Interviewer: We start from a 64-residue minibinder against the oxetanocin A resistance protein from Alphaproteobacteria.

The target is: MNTPRHPDLTPDCASCAALCCVVFAFDQSESFGIDKAAGEVCPNLDSCGRCAIFDDRSRLGFSGCITYDCHGAGQRVTQEVFHGHTWREDPGLTERMGEALSILRQIHEKLLLLAAAEKLPLGIGERQALIELQMQLAPQSEWTESRLKAFPLIEISRKVSDFLTGLRRHFER

The starting design is: SSEKIKVSDELYDEIEALAIKAAKKGDLAGFLKEVAKIASPSFRSFALIFGYVKFMEALEELKQ

Computed backbone of the complex, before any changes:
């Protein structure tokens, strides 16, 4: 089958192991109210797996948590790549889940941009290029840790950037 | 049709200013979220792609 898979690009944090609250380092700044090491569980994550300050993040100096969007990568890392096994049961998974999230989020961000590009009045050659990029970023088979690690992200990112910047011809001031 | 999509001067300037600010921070994700907030749903896809182009242009200028 030579059609792209179209994953859900909307975060479903109920299906995610709160990865953004664990895997990222915070440097205390205007965007994060504390210092936190990568892989360290955020002190604002409660025992139920929810952010205790969720509604107050902006007021409490955690705007960086509001501007971050995994584009649905978090639930896929948790459920598809690690099959529901998480850092909560096995702390040794923290670094591996973070690496997978970093790669898959970048893949999903590109898919979000390509989905937006698809709504432009693309020519035949542009439509063909779009589909080819989508096939590489959204294969029919499931992602695994090893497939994510082997994914040629630098090369594909350059191809996506070249494709998207070429679409400038569709706009005028 | 082959007609180009017009971007109003006001929206053009707003997206470009956001793009330069975000490019200085290397924050594509935050930039795309900001663009999505200022564009109506019917225009959002166009705003995202136009915004991406402006972000990449600003990044290239910063390398100089």
């Amino acid at each position: 089958m030579n059609t792209p898979r179209h994953p859900d690009l909307t975060p479903d944090c109920a299906s995610c192991a709160a990865l953004c609250c664990v895997v990222f380092a915070f440097d205390q700044s205007e965007s994060f109210g504390i210092d936190k090491a990568a892989g360290e569980v955020c002190p604002n994550l409660d025992s139920c797996g929810r952010c205790a300050i969720f509604d107050d993040r902006s007021r409490l100096g955690f705007s960086g948590c509001i501007t971050y969007d995994c584009h649905g990568a978090g639930q896929r890392v948790t459920q598809e790549v690690f099959h529901g096994h998480t850092w909560r049961e096995d702390p040794g998974l923290t670094e591996r889940m973070g690496e997978a999230l970093s790669i898959l989020r970048q893949i999903h961000e590109k898919l979000l941009l390509l989905a937006a590009a698809e709504k432009l009045p693309l020519g035949i050659g542009e439509r063909q290029a779009l589909i080819e990029l989508q096939m590489q970023l959204a294969p029919q088979s499931e992602w695994t840790e090893s497939r994510l690690k082997a994914f040629p992200l630098i090369e594909i990112s350059r191809k996506v950037s070249d494709f998207l910047t070429g679409l400038r011809r569709h706009f005028e001031r | 049709s082959s007609e180009k999509i017009k971007v109003s001067d006001e929206l053009y300037d707003e997206i470009e200013a956001l793009a330069i600010k975000a490019a200085k921070k290397g924050d594509l994700a935050g930039f795309l979220k900001e663009v999505a907030k200022i564009a109506s749903p019917s225009f959002r896809s166009f705003a995202l792609i136009f915004g991406y182009v402006k972000f990449m242009e600003a990044l290239e200028e910063l390398k100089q």

How does it sit?

Designer: The binder's helix 3 lies against the target's helices, with I49 in a hydrophobic patch formed by target L113, A116, A117, L120, L167 and F171. The binder's opening loop pairs backbone to backbone with the target's tail at H170 and E172, while helix 1 offers acidic side chains to target R173. Every residue I mention numbered above 64 is the target's. The structures, and every gain, loss or lack of change, are computed estimates rather than measurements.

Interviewer: That design is our first template, the running best. What does the trial of K4Y+I49L give?

Designer: The predicted effect is strongly negative. In the loop, Y4 keeps target H170 but loses E172. Leucine at 49 gives up L113 and L167, and neighboring S45 and L48 also lose contacts. Its different branching may fit the patch poorly, though either mutation could be responsible.

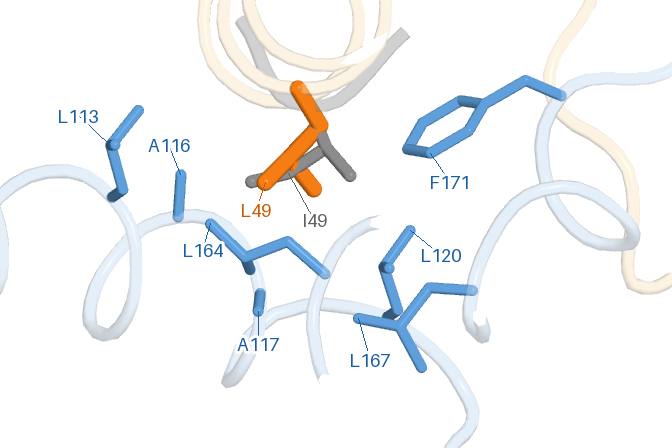
I49L among target L113, A116, A117, L120, L164, L167 and F171, with the old side chain gray, the new one orange and target residues blue. Here and below, any dashes link polar atoms that lie close in one sampled model; some don't hold up in repeat predictions, and the text doesn't count them.

Interviewer: What about I5F+L48E?

Designer: This pair has a negative predicted effect. I5 rests against target F171 and makes backbone hydrogen bonds with H170 and E172, whereas F5 holds no lasting contact. E48 still meets A116, but puts a charge beside a nonpolar residue. Either could outweigh a new salt bridge from binder K33 to D69.

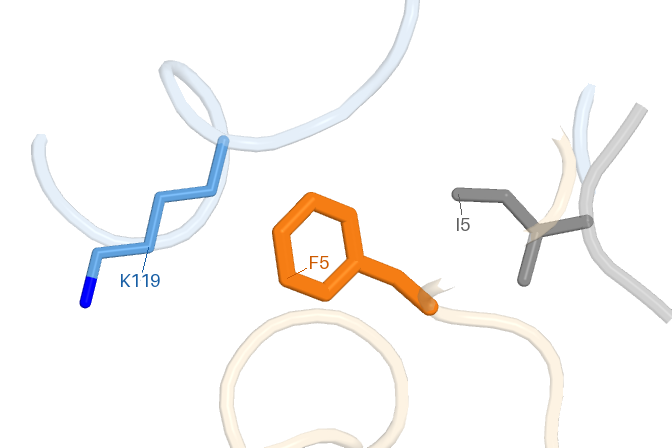
I5F near target K119, with the old binder laid onto the new pose.

Interviewer: And I5V+I49A?

Designer: The predicted effect is negative, and large. The binder cannot be placed reliably, so there are no new contacts to interpret. Both side chains shrink, which plausibly leaves too little hydrophobic surface around target F171.

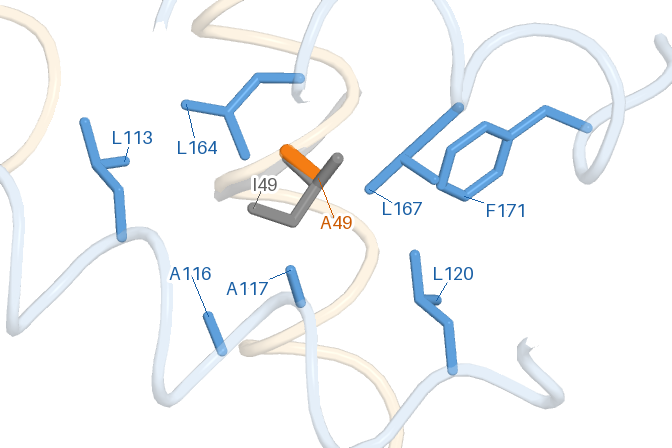
I49A laid onto the earlier design's pose, among target L113, A116, A117, L120, L167 and F171.

Interviewer: How does A29S+V53I fare?

Designer: Its predicted effect is positive, and it becomes the template. On helix 2, A29 only grazes target R105 and E109, while serine's hydroxyl hydrogen-bonds to R105. On helix 3, the larger I53 keeps R168 and also reaches F171, although I49 loses L167. Both additions look useful, but this trial cannot divide the credit.

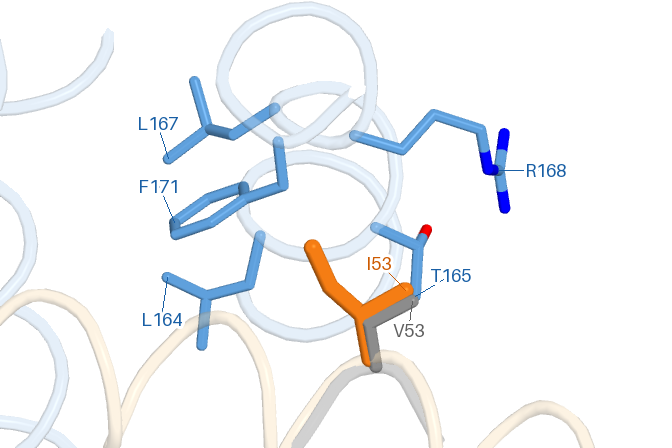
V53I beside target L164, T165, L167, R168 and F171.

Interviewer: On that template, what does D9W+E57Y do?

Designer: The predicted effect is neutral, so the template stays. On helix 1, W9 leans on target R173, which D9 only skims here, but binder Y12 loses that contact. On helix 3, Y57 trades a salt bridge with R168 for glancing contacts. These changes may cancel, or simply matter little.

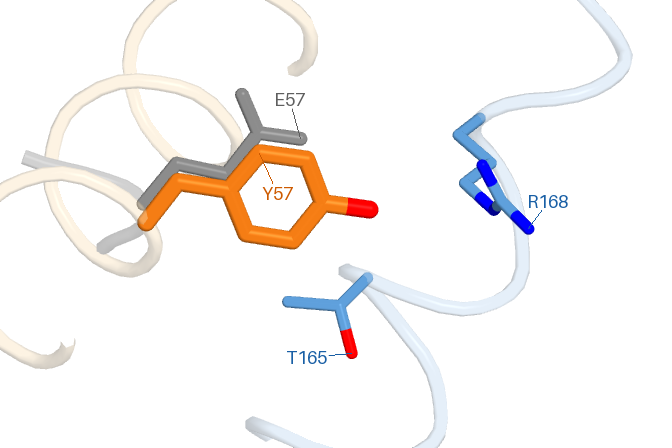
E57Y beside target T165 and R168.

Interviewer: What happens with F46P?

Designer: Here the predicted effect is positive, and P46 joins the template. F46, early in helix 3, lies against target F171; proline hardly reaches it or L120. Meanwhile binder K6 and V7 gain hydrogen bonds to the backbone of R173 and E172, and I49 regains L167 while losing L113. Proline is often tolerated near a helix's start, and removing the ring may let the tail settle against the loop.

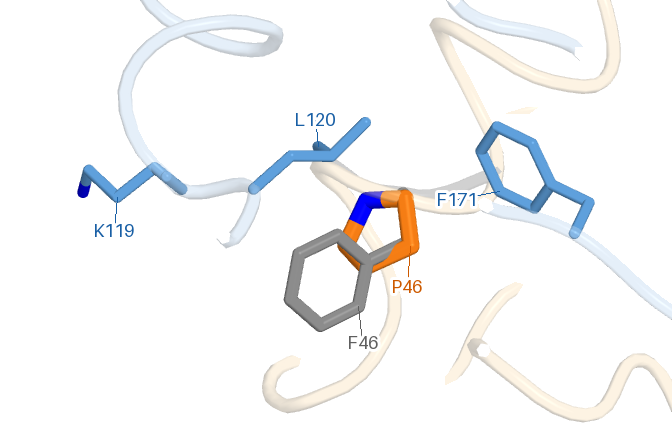
F46P near target K119, L120 and F171.

Interviewer: And D13Q?

Designer: It is predicted to be neutral, and is not kept. Glutamine removes a helix 1 salt bridge to target R173, and the loop swaps some tail contacts for others. That bridge appears dispensable.

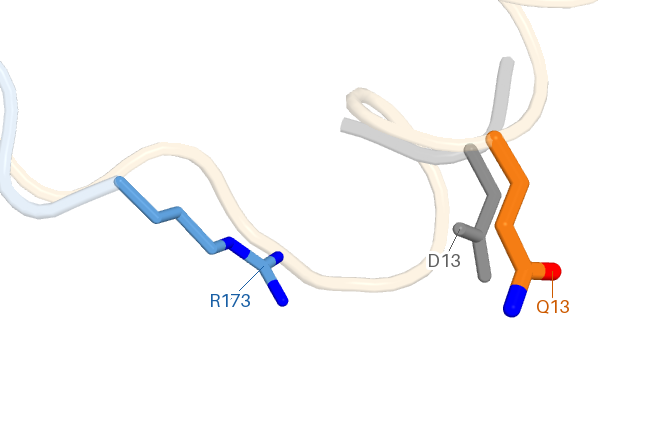
D13Q near target R173.

Interviewer: What about D9S, on the same helix?

Designer: Again the predicted effect is neutral. In this template D9 forms a salt bridge with target R173, which the short, uncharged serine scarcely reaches. Binder D13 may suffice as a partner.

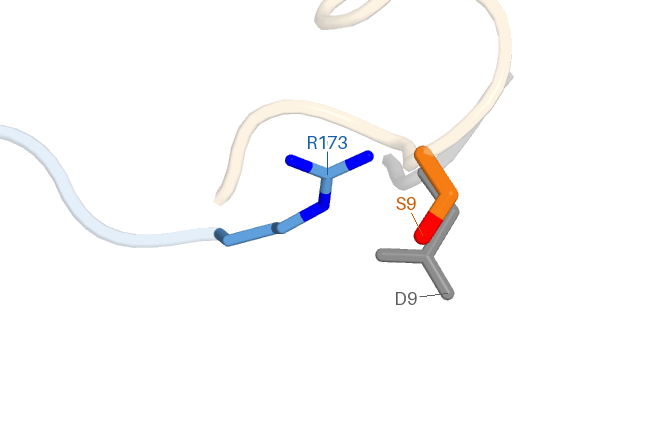
D9S near target R173.

Interviewer: How does F50K come out?

Designer: Essentially no change is predicted. This helix 3 lysine still lies against target F171, presumably through its long carbon chain, and adds a hydrogen bond to the backbone of R173. However, D13's salt bridge and the K6 and V7 hydrogen bonds go, while the loop gains other contacts.

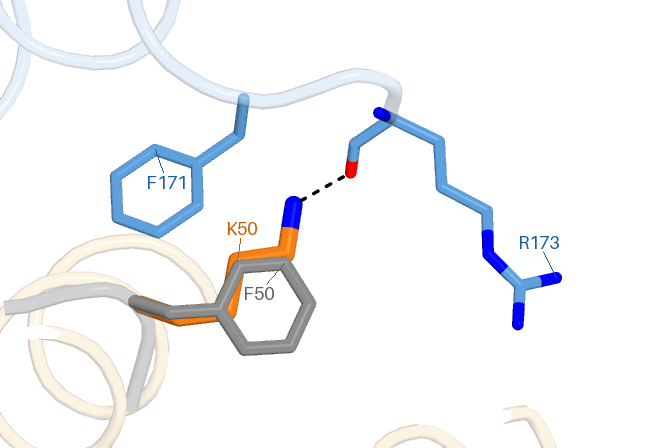
F50K beside target F171 and R173.

Interviewer: And E57A?

Designer: The predicted effect is neutral. Alanine loses the salt bridge to target R168, but binder K54 also stops sitting close to that like charge. Less repulsion may offset the lost attraction.

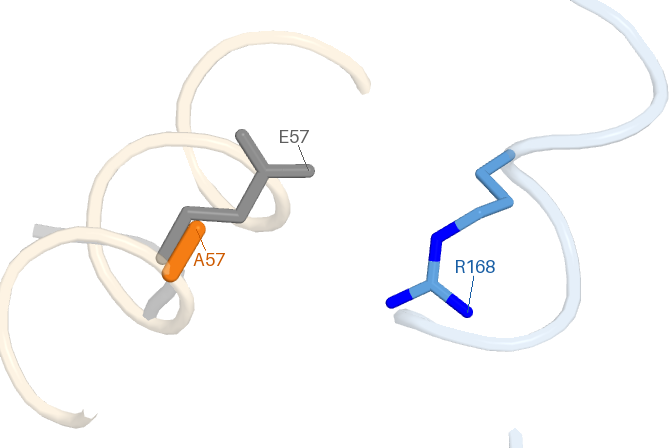
E57A near target R168.

Interviewer: What comes of I49F+F50N?

Designer: A strongly negative predicted effect. F49 loses target A116, A117 and L120, keeping L167 and F171 and adding L164. Polar N50 only brushes F171, and I53 loses it altogether. The ring may be the wrong shape for the patch, though weaker coverage of F171 could matter too.

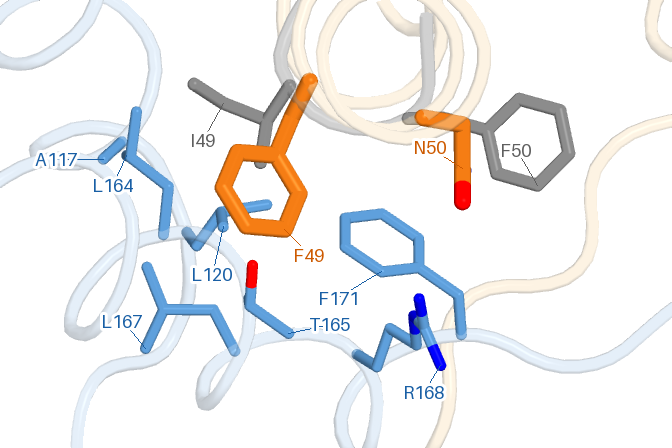
I49F+F50N among target A117, L120, L164, T165, L167, R168 and F171.

Interviewer: What does F50L do alone?

Designer: Its predicted effect is neutral, leaving the template as it is. Leucine meets target F171 as phenylalanine does, suggesting that this contact needs no aromatic ring.

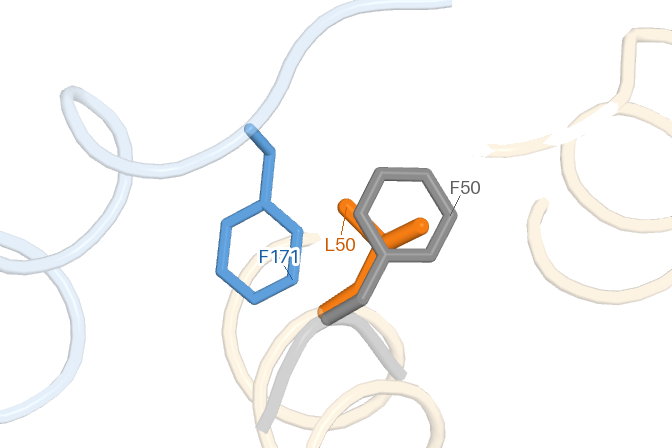
F50L beside target F171.

Interviewer: And D9E+E57D?

Designer: Together they are neutral in the prediction. Both keep their charge, but the longer E9 loses its salt bridge to target R173, while the shorter D57 retains one with R168. Exact length seems unimportant here.

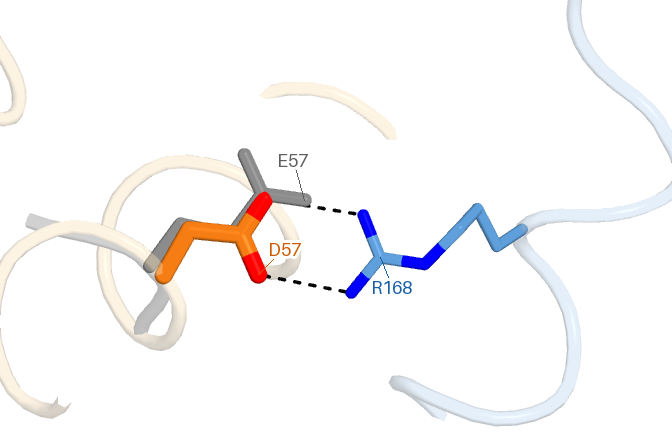
E57D beside target R168.

Interviewer: How about K4R+S45H?

Designer: No real effect is predicted. R4 keeps lysine's hydrogen bond to the backbone of target R169 and adds one to that of F171. On helix 3, H45 meets A116 and K119 just as serine does. The extra bond brings no evident advantage, and neither mutation is kept.

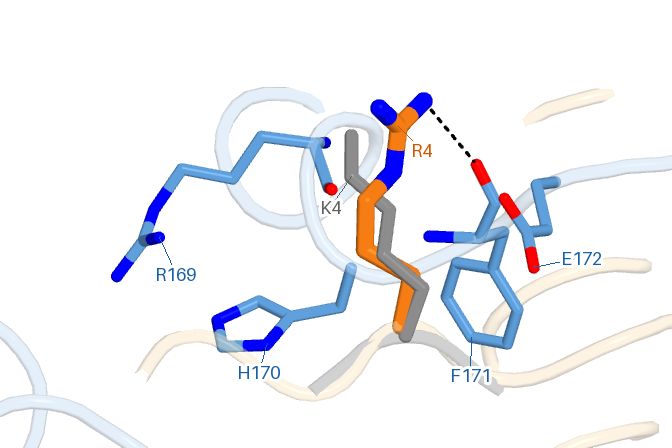
K4R beside target R169, H170, F171 and E172.

Interviewer: What does D13Y give?

Designer: A neutral predicted effect. Tyrosine loses the salt bridge to target R173 and finds no stable partner. The K6 and V7 hydrogen bonds also disappear, so they alone probably do not explain the gain from F46P.

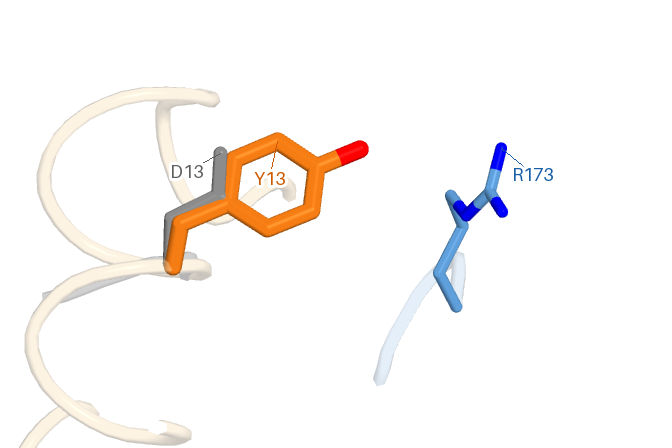
D13Y near target R173.

Interviewer: And D9H?

Designer: The predicted effect is neutral as well. Histidine rests against target R173 in place of the salt bridge, and K6 loses its hydrogen bond there. Position 9 seems not to need a negative charge.

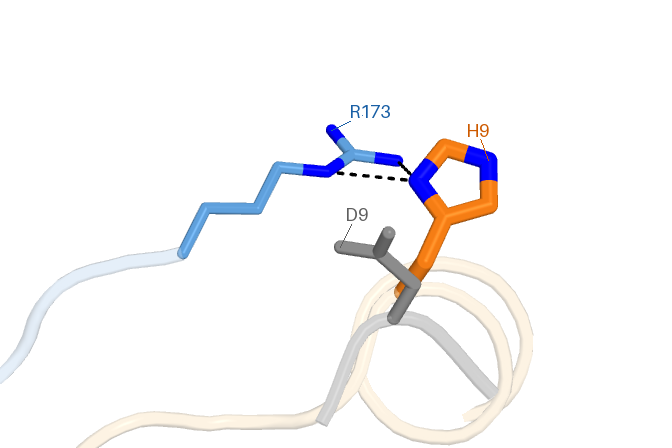
D9H beside target R173.

Interviewer: Which design is best overall?

Designer: The one carrying A29S+F46P+V53I. It is predicted to be far better than the start, with a confidently modelled interface.

Its sequence is: SSEKIKVSDELYDEIEALAIKAAKKGDLSGFLKEVAKIASPSFRSPALIFGYIKFMEALEELKQ

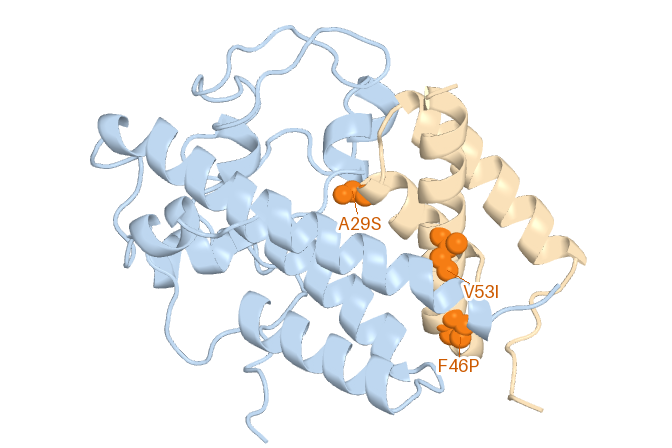
The final complex, with the target pale blue, the binder pale orange and the side chains of A29S, F46P and V53I as orange spheres.

Interviewer: So what does this target want from a binder?

Designer: The predictions favor a helix covering the hydrophobic patch around target A116, L120 and F171, with a loop paired along the tail. They favor keeping isoleucine at binder positions 49 and 5: every replacement fares worse, although each comes with a second mutation. They also favor proline over phenylalanine at 46 and, as a pair, a hydrogen-bonding serine at 29 with an isoleucine at 53 that reaches F171.

Position 50 accepts phenylalanine, leucine or lysine, all with enough carbon to meet F171. The salt bridges from 9, 13 and 57 are individually expendable, and varying them brings no predicted gain. What to avoid, by these predictions, is reshaping the side chain in the central patch, uncovering F171 or unpairing I5 from the tail.